# Fitting a minibinder to a basic helical surface on a NifU domain

How does a small protein hold on to a surface where exposed hydrocarbon lies among lysines and arginines? Those long side chains are charged at the tip but greasy along the stem, so each offers a choice between ion pairing and nonpolar contact. That was the problem posed by a helical face of our target, a bacterial NIF system FeS cluster assembly NifU N-terminal domain-containing protein.

The target sequence: MSEEQVKTEEQIKQEMIDLLMEKITGGLSEKVIDYGNDPRNYGTLEKPDGYAKIKGPCGDTIEMFLKIRNDKIVDISYTTDGCITSHAAGSAATVMAKGQPVRECIKINQSSILEHLGGMPKDSEHCALLAAKTFHKALRDYAIGKKK

The starting minibinder, 94 residues long: GLTEDDYEDLKFYVKIFLITPAYDDEDIDWDNYDKNYISYELDPDENVVTMFDGGAEFEFDGDDEDYTFDDAFDDFLDFYEENKDELLEILRQQ

Modelled complex:
Amino acid sequence: MSEEQVKTEEQIKQEMIDLLMEKITGGLSEKVIDYGNDPRNYGTLEKPDGYAKIKGPCGDTIEMFLKIRNDKIVDISYTTDGCITSHAAGSAATVMAKGQPVRECIKINQSSILEHLGGMPKDSEHCALLAAKTFHKALRDYAIGKKK
Amino acid sequence: GLTEDDYEDLKFYVKIFLITPAYDDEDIDWDNYDKNYISYELDPDENVVTMFDGGAEFEFDGDDEDYTFDDAFDDFLDFYEENKDELLEILRQQ
């Protein structure tokens, strides 16, 4: 007869901790929680070379501020009035863009932001799209300003 | 004339100007919008950008010795302003 597997006291404690953490995190990845609770590049920049603000269908708003020199993003920031996933998406977009040539930034989109963050629940994936849209619109604003 | 970097920059800005108007359009469902819809091709030998599998074309004077990237970008902006309602309608149908 196979011996019944008996969980150790430490295994039971770890399983209880894991269940609590899942309920606390809402199933969010470690990267989403990190970026959402410790957002990189949160804030505004004076006299941005490119700027955009978009309110998404969920009601969340993201702003993006770009500083560009020699067609490279030398500084970038975001703001949002949204939840942890909007913070994570906005922050991740700025981390991915900072220091990059402007023309390479077309690769920053919903899919690449989600990949950077380790995914999101399906009903939150629109936050990555909102961040990508806002960033692309800020790039367009930069392009228009070059003409002027 | 235009350099290879100039052609790549032009391709980037064309794509940015094609996709971003949809972001403000009230008739487009942002959650269902496919951001990879836009097809376009730049032909450096003919100096033309073909968009939406031939639904729109933009020609530029890339062989002119004195023609710069700034000239190409200004010409694209003029083309865009003249055609933006048609380009947006094509985007809505994608």

Every structure and outcome here was predicted by a model, and none was tested by experiment.

At the start, the binder's first helix lay across the site, from target R103 to target K133, while its second helix reached target A143 and K147. A script chose the substitutions, and each mutant was built on and compared with the baseline, meaning the best design up to that point.

## The first helix and a strand outside the contact surface

We began with F12Y, which scored far below the baseline. Binder F12, on the first helix, had rested against target V102, R103, I106 and L139, whereas the tyrosine mutant could not be placed with confidence. The added hydroxyl probably suited this largely nonpolar pocket poorly, since burying such a group is costly without a hydrogen-bond partner.

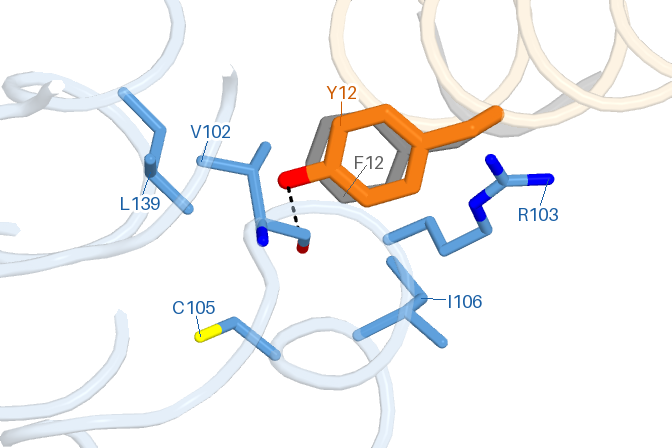
F12Y is shown with the old side chain in gray, the new one in orange, and target V102, R103, I106 and L139 in blue. Here and below, any dashes link polar atoms that lie close in one sampled model; a bond that most other predictions lack is treated as absent in the text.

One turn along the helix came I16L, and predicted affinity was higher. Leucine met the same target residues as isoleucine, I106, H136, L139 and R140, while binder F12 lost its contact with target L139. The contacts did not explain the gain, though leucine's greater ease in a helix may have contributed. I16L was carried forward.

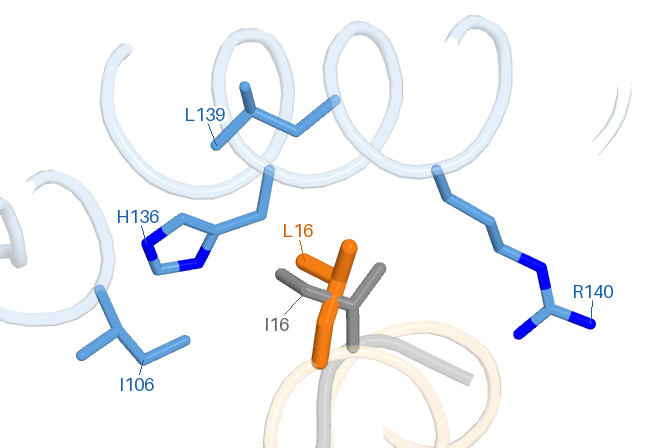
I16L is shown among target I106, H136, L139 and R140.

Y40V, in the binder's first strand, underperformed badly in silico. The tyrosine had made no lasting contact with the target, yet with valine the model found no reliable binding arrangement. An indirect effect through the binder's own fold was possible, but the contacts offered no explanation.

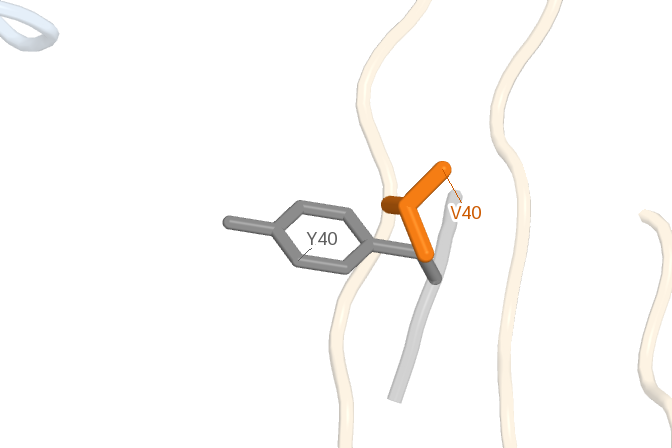
Y40V is shown with no target residue near enough to draw.

Back on the first helix, P21E made the design more likely to bind, by the model. Proline had only grazed target R140, and glutamate formed a salt bridge with it, although binder F17 lost contact with target A143. Either the ion pair or the removal of a helix-disrupting proline could have helped. This mutant became the baseline.

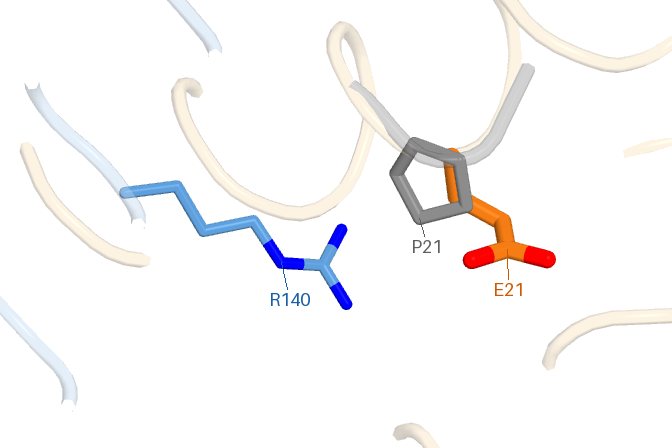
P21E is shown beside target R140.

On that background Y40V was tried again, and it scored far below the baseline. Neither side chain at position 40 held steadily to the target, but contacts changed elsewhere. Binder Y13 gained a hydrogen bond to target K146, and binder E86 and I90 reached target R140 and A143, respectively. Meanwhile, binder F73 and D74 let go of target K147. This suggested an effect at a distance, and showed that new contacts need not mean a better design.

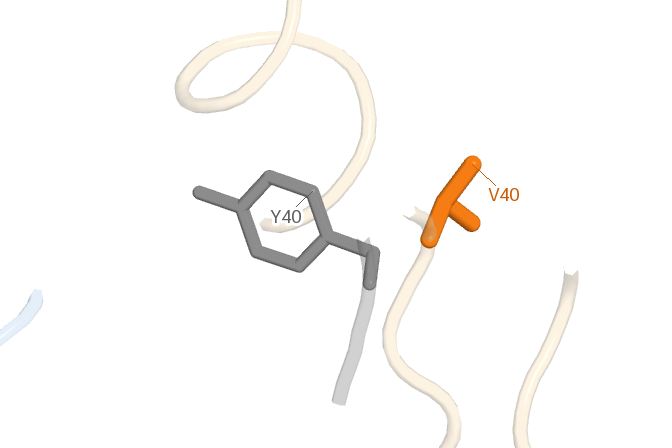
Y40V is shown on the binder's first strand, too far from the target for any of its residues to be drawn.

## The flanks of the first helix, and the second helix

With Y13F, predicted affinity was lower. Both rings lay against target A143, but binder E8 lost its contact with target R103, and binder F17 its contact with target I144. The hydroxyl may have helped seat the first helix near the polar edge of the site, although the direct contacts at position 13 did not show how.

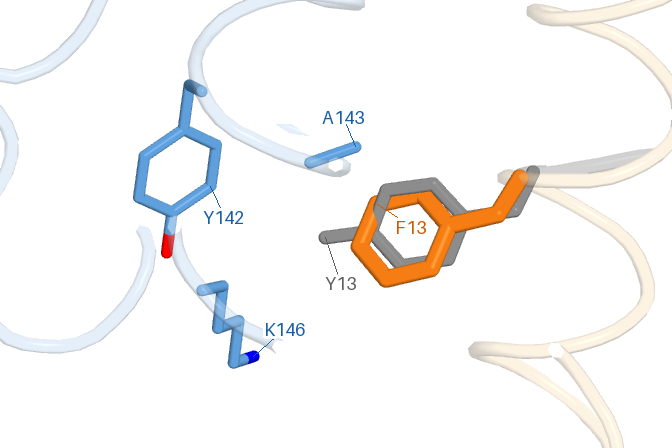
Y13F is shown near target Y142, A143 and K146.

On the second helix, D70Y underperformed the baseline in silico. Aspartate had scarcely reached target K147, while tyrosine lay against it, and binder F17 again parted from target I144. Perhaps a negative charge near this lysine was worth more than a ring touching it.

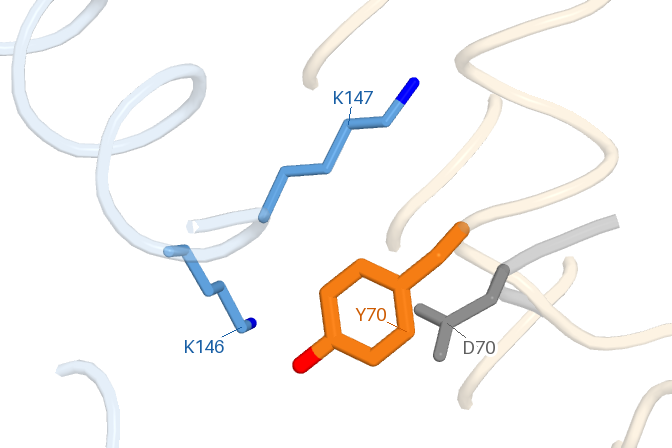
D70Y is shown with target K146 and K147.

Y23Q, toward the end of the first helix, scored below the baseline. Tyrosine had covered target L129, K133 and H136 and hydrogen-bonded to the histidine. Glutamine kept that bond and the K133 contact, and added a backbone hydrogen bond with K133, but no longer nestled against L129 or H136. Binder W30 also lost target L129, and binder F17 lost target I144. The reduced packing plausibly outweighed the new bond.

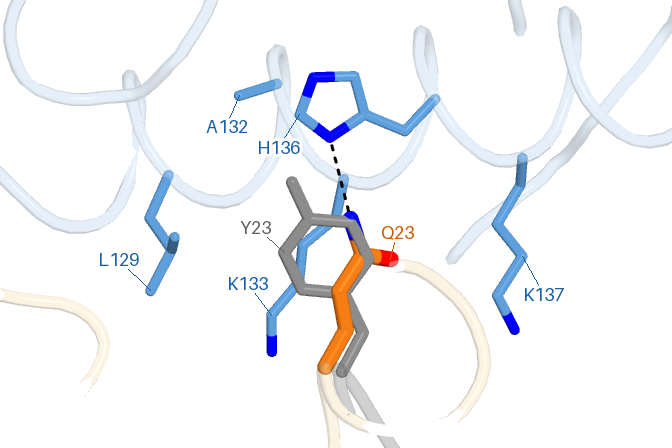
Y23Q is shown with target L129, K133, H136 and K137.

Position 21 changed again with E21L, which outperformed the baseline in silico and was kept. The salt bridge to target R140 disappeared, and leucine only brushed the arginine. However, binder F17 regained target A143, and binder D74 and L77 settled against target K147. So that ion pair was dispensable. Since glutamate and leucine both favor helices, the earlier gain may have owed much to replacing proline.

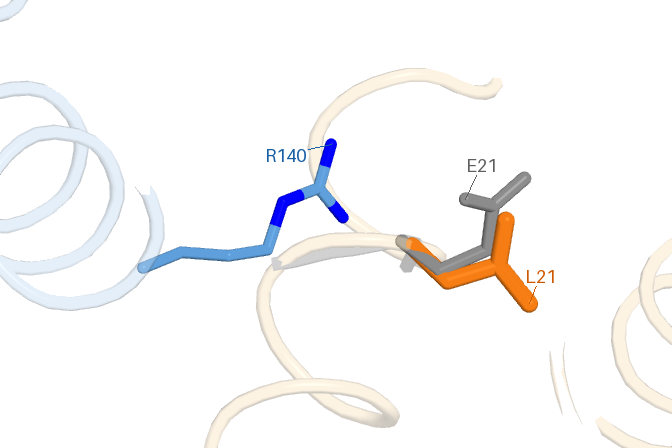
E21L is shown next to target R140.

By the model, the F73M mutant was less likely to bind. From the second helix, phenylalanine had leaned on target A143 and K147, while methionine made no persistent contact. A broad, rigid ring presumably covered the small alanine and the lysine stem better than a flexible chain could.

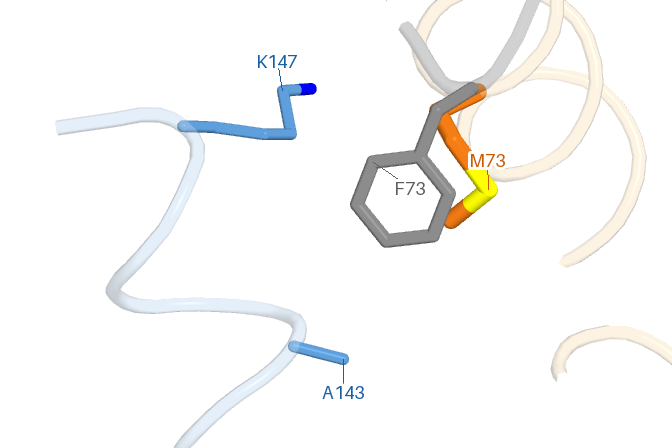
F73M is shown opposite target A143 and K147.

## Along the first helix, from target R103 to target K133

The triple mutant E8L/Y23E/Y40V scored above the baseline. Binder L8 lay along target R103, as glutamate had. Binder E23 preserved the tyrosine's packing with target K133 and H136 and its hydrogen bond to H136, and added a backbone hydrogen bond with K133. Position 40 still had no stable target contact. Elsewhere, packing was lost between binder K15 and target I106, and between binder D74 and target K147.

Unlike glutamine, glutamate at 23 stayed snug against the histidine and brought a charge suited to the nearby lysines, which may have helped. Still, no substitution could be credited alone. All three were carried forward, including Y40V, which had twice done badly by itself.

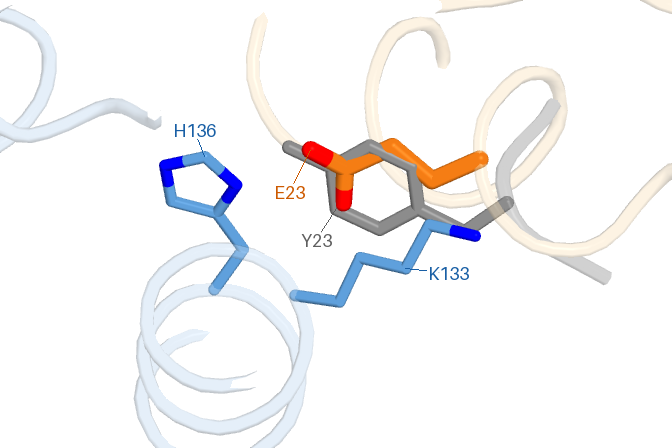
Y23E is shown with target K133 and H136.

Next was a charge reversal, D9K, and predicted affinity was far lower. Binder D9 had formed a salt bridge with target R103 while sitting near the like-charged target D71. With lysine there, the model could not settle on a complex. Pairing with the arginine apparently mattered more than relieving repulsion from the aspartate.

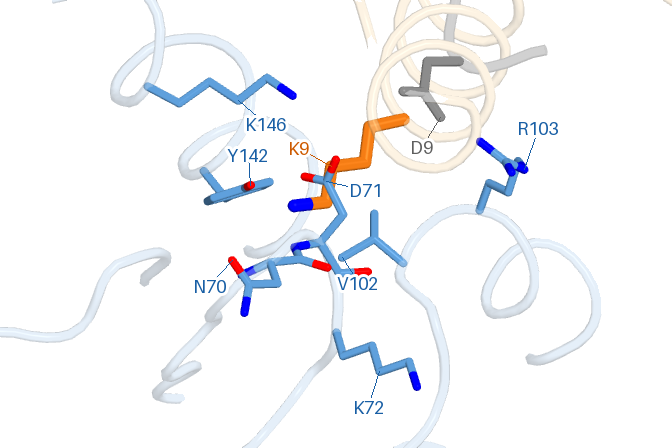
D9K is laid onto the earlier design's pose, near target D71, K72, R103 and K146.

Y13A/I19R/E23D fell far below the baseline in silico. Before the change, binder Y13 had touched target A143 and K146 and hydrogen-bonded to the lysine, binder I19 had met target I106, and binder E23 had engaged target K133 and H136. Afterward, no dependable pose emerged. Removing a ring, bringing arginine to a basic surface and shortening an acid were all plausible costs, and this mutant could not separate them.

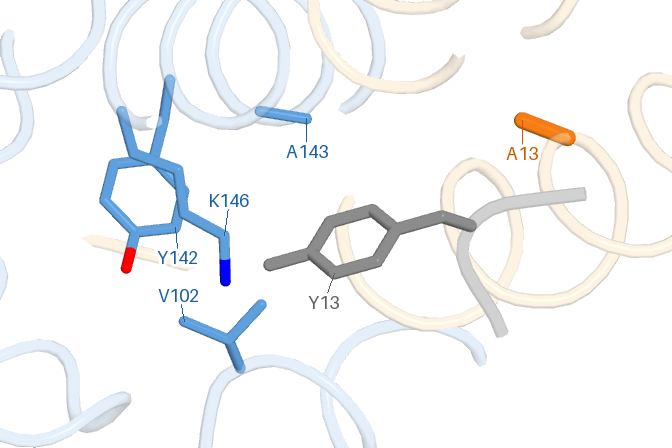
Y13A is overlaid on the earlier design's pose, with target V102, Y142, A143 and K146.

I19L left predicted affinity about the same. Isoleucine had contacted target I106, while leucine met target H136 instead, and binder K15 picked up the contact with I106. The exchange seemed to balance out, and the baseline kept I19.

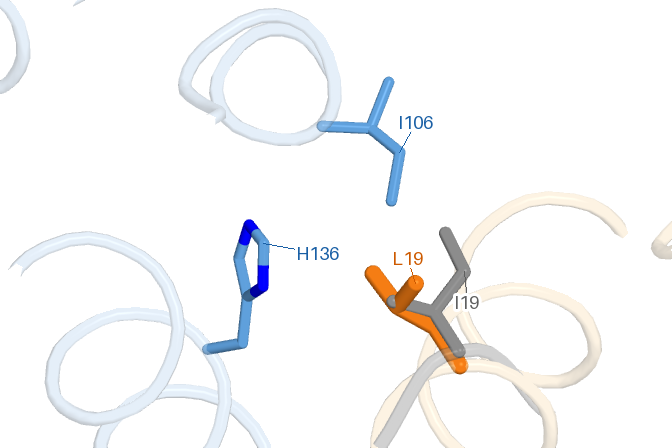
I19L is shown with target I106 and H136.

The model rated L16M/E23D/D74M far less likely to bind. In the baseline, binder L16 had sat against target H136, L139 and R140, binder E23 had hydrogen-bonded with target K133 and H136, and binder D74 had formed a salt bridge with target K147. The mutant's placement was too uncertain to read contacts from. E23D had now appeared in two large losses, but never alone, so a more flexible chain at 16 or the missing charge at 74 could equally have been responsible.

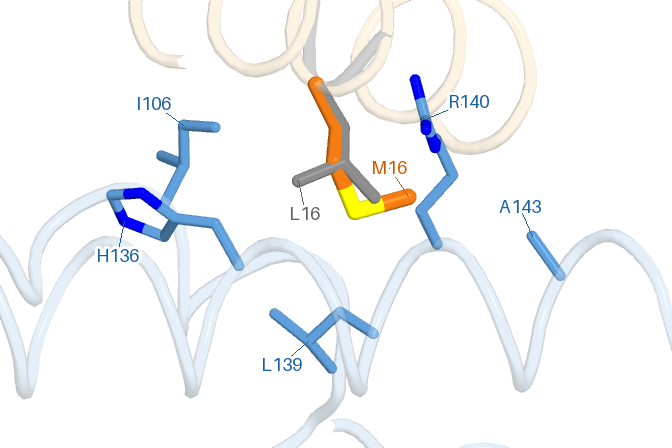
L16M is laid onto the earlier design's pose, among target I106, H136, L139 and R140.

For F12L/L21F/L77A, predicted affinity was much lower, and the binder shifted on the target. Where binder F12 had spanned target V102, R103 and I106, leucine reached only I106. Binder F21 skimmed target R140, as leucine had, and binder A77 met target A143, where L77 had lacked a steady contact. Binder L16 gained target I106 but lost R140, binder L8 left target R103, and binder E23 lost its backbone hydrogen bond with target K133. An underfilled pocket at position 12 was a reasonable suspect, though that substitution was not isolated.

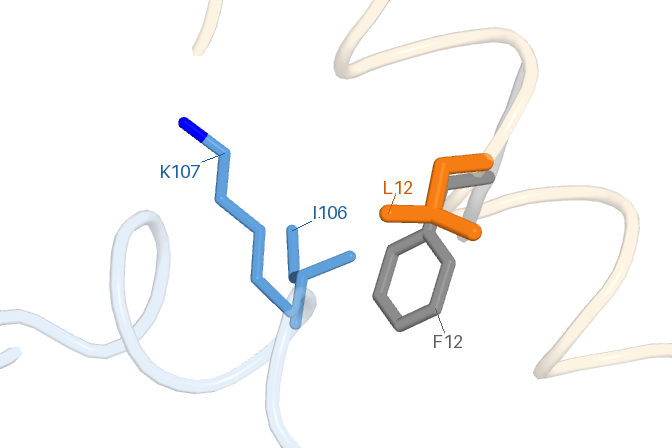
F12L is shown near target I106 and K107, with the old binder laid onto the new pose.

## The interface as a whole

The best design of the series carried E8L/I16L/P21L/Y23E/Y40V relative to the start. It scored far above the starting design, and its interface was predicted with confidence.

Its sequence: GLTEDDYLDLKFYVKLFLITLAEDDEDIDWDNYDKNYISVELDPDENVVTMFDGGAEFEFDGDDEDYTFDDAFDDFLDFYEENKDELLEILRQQ

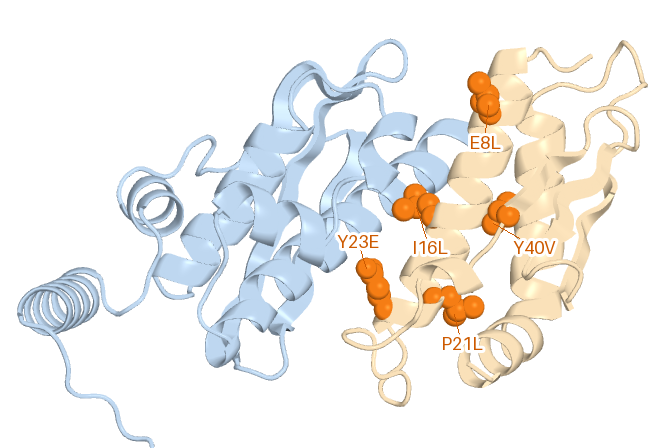
The whole final complex is shown with the target in pale blue, the binder in pale orange, and the side chains that differ from the start as orange spheres.

So what did this target want? The predictions favored a first helix with a nonpolar center: phenylalanine at binder position 12 against target V102, R103 and I106, leucine at 16 against target H136, L139 and R140, and either isoleucine or leucine at 19. They preferred tyrosine at 13, a helix-friendly leucine at 21, and phenylalanine at 73 on the second helix. Binder F17 and T20 also lined the interface around target R140, but were never varied.

Around that center, the favored design set acids against the target's bases: binder D5 and D9 at target R103, binder D24 at target K137, and binder D74 at target K147. Position 23 did best with a side chain that both lay against target H136 and hydrogen-bonded to it, as tyrosine and glutamate did.

The predictions argued against adding a hydroxyl at 12 or removing the one at 13, and against lysine at 9, glutamine at 23, tyrosine at 70 and methionine at 73. Valine at 40 was favored only in the company of L8 and E23, so even a position outside the interface had to be judged in its sequence context.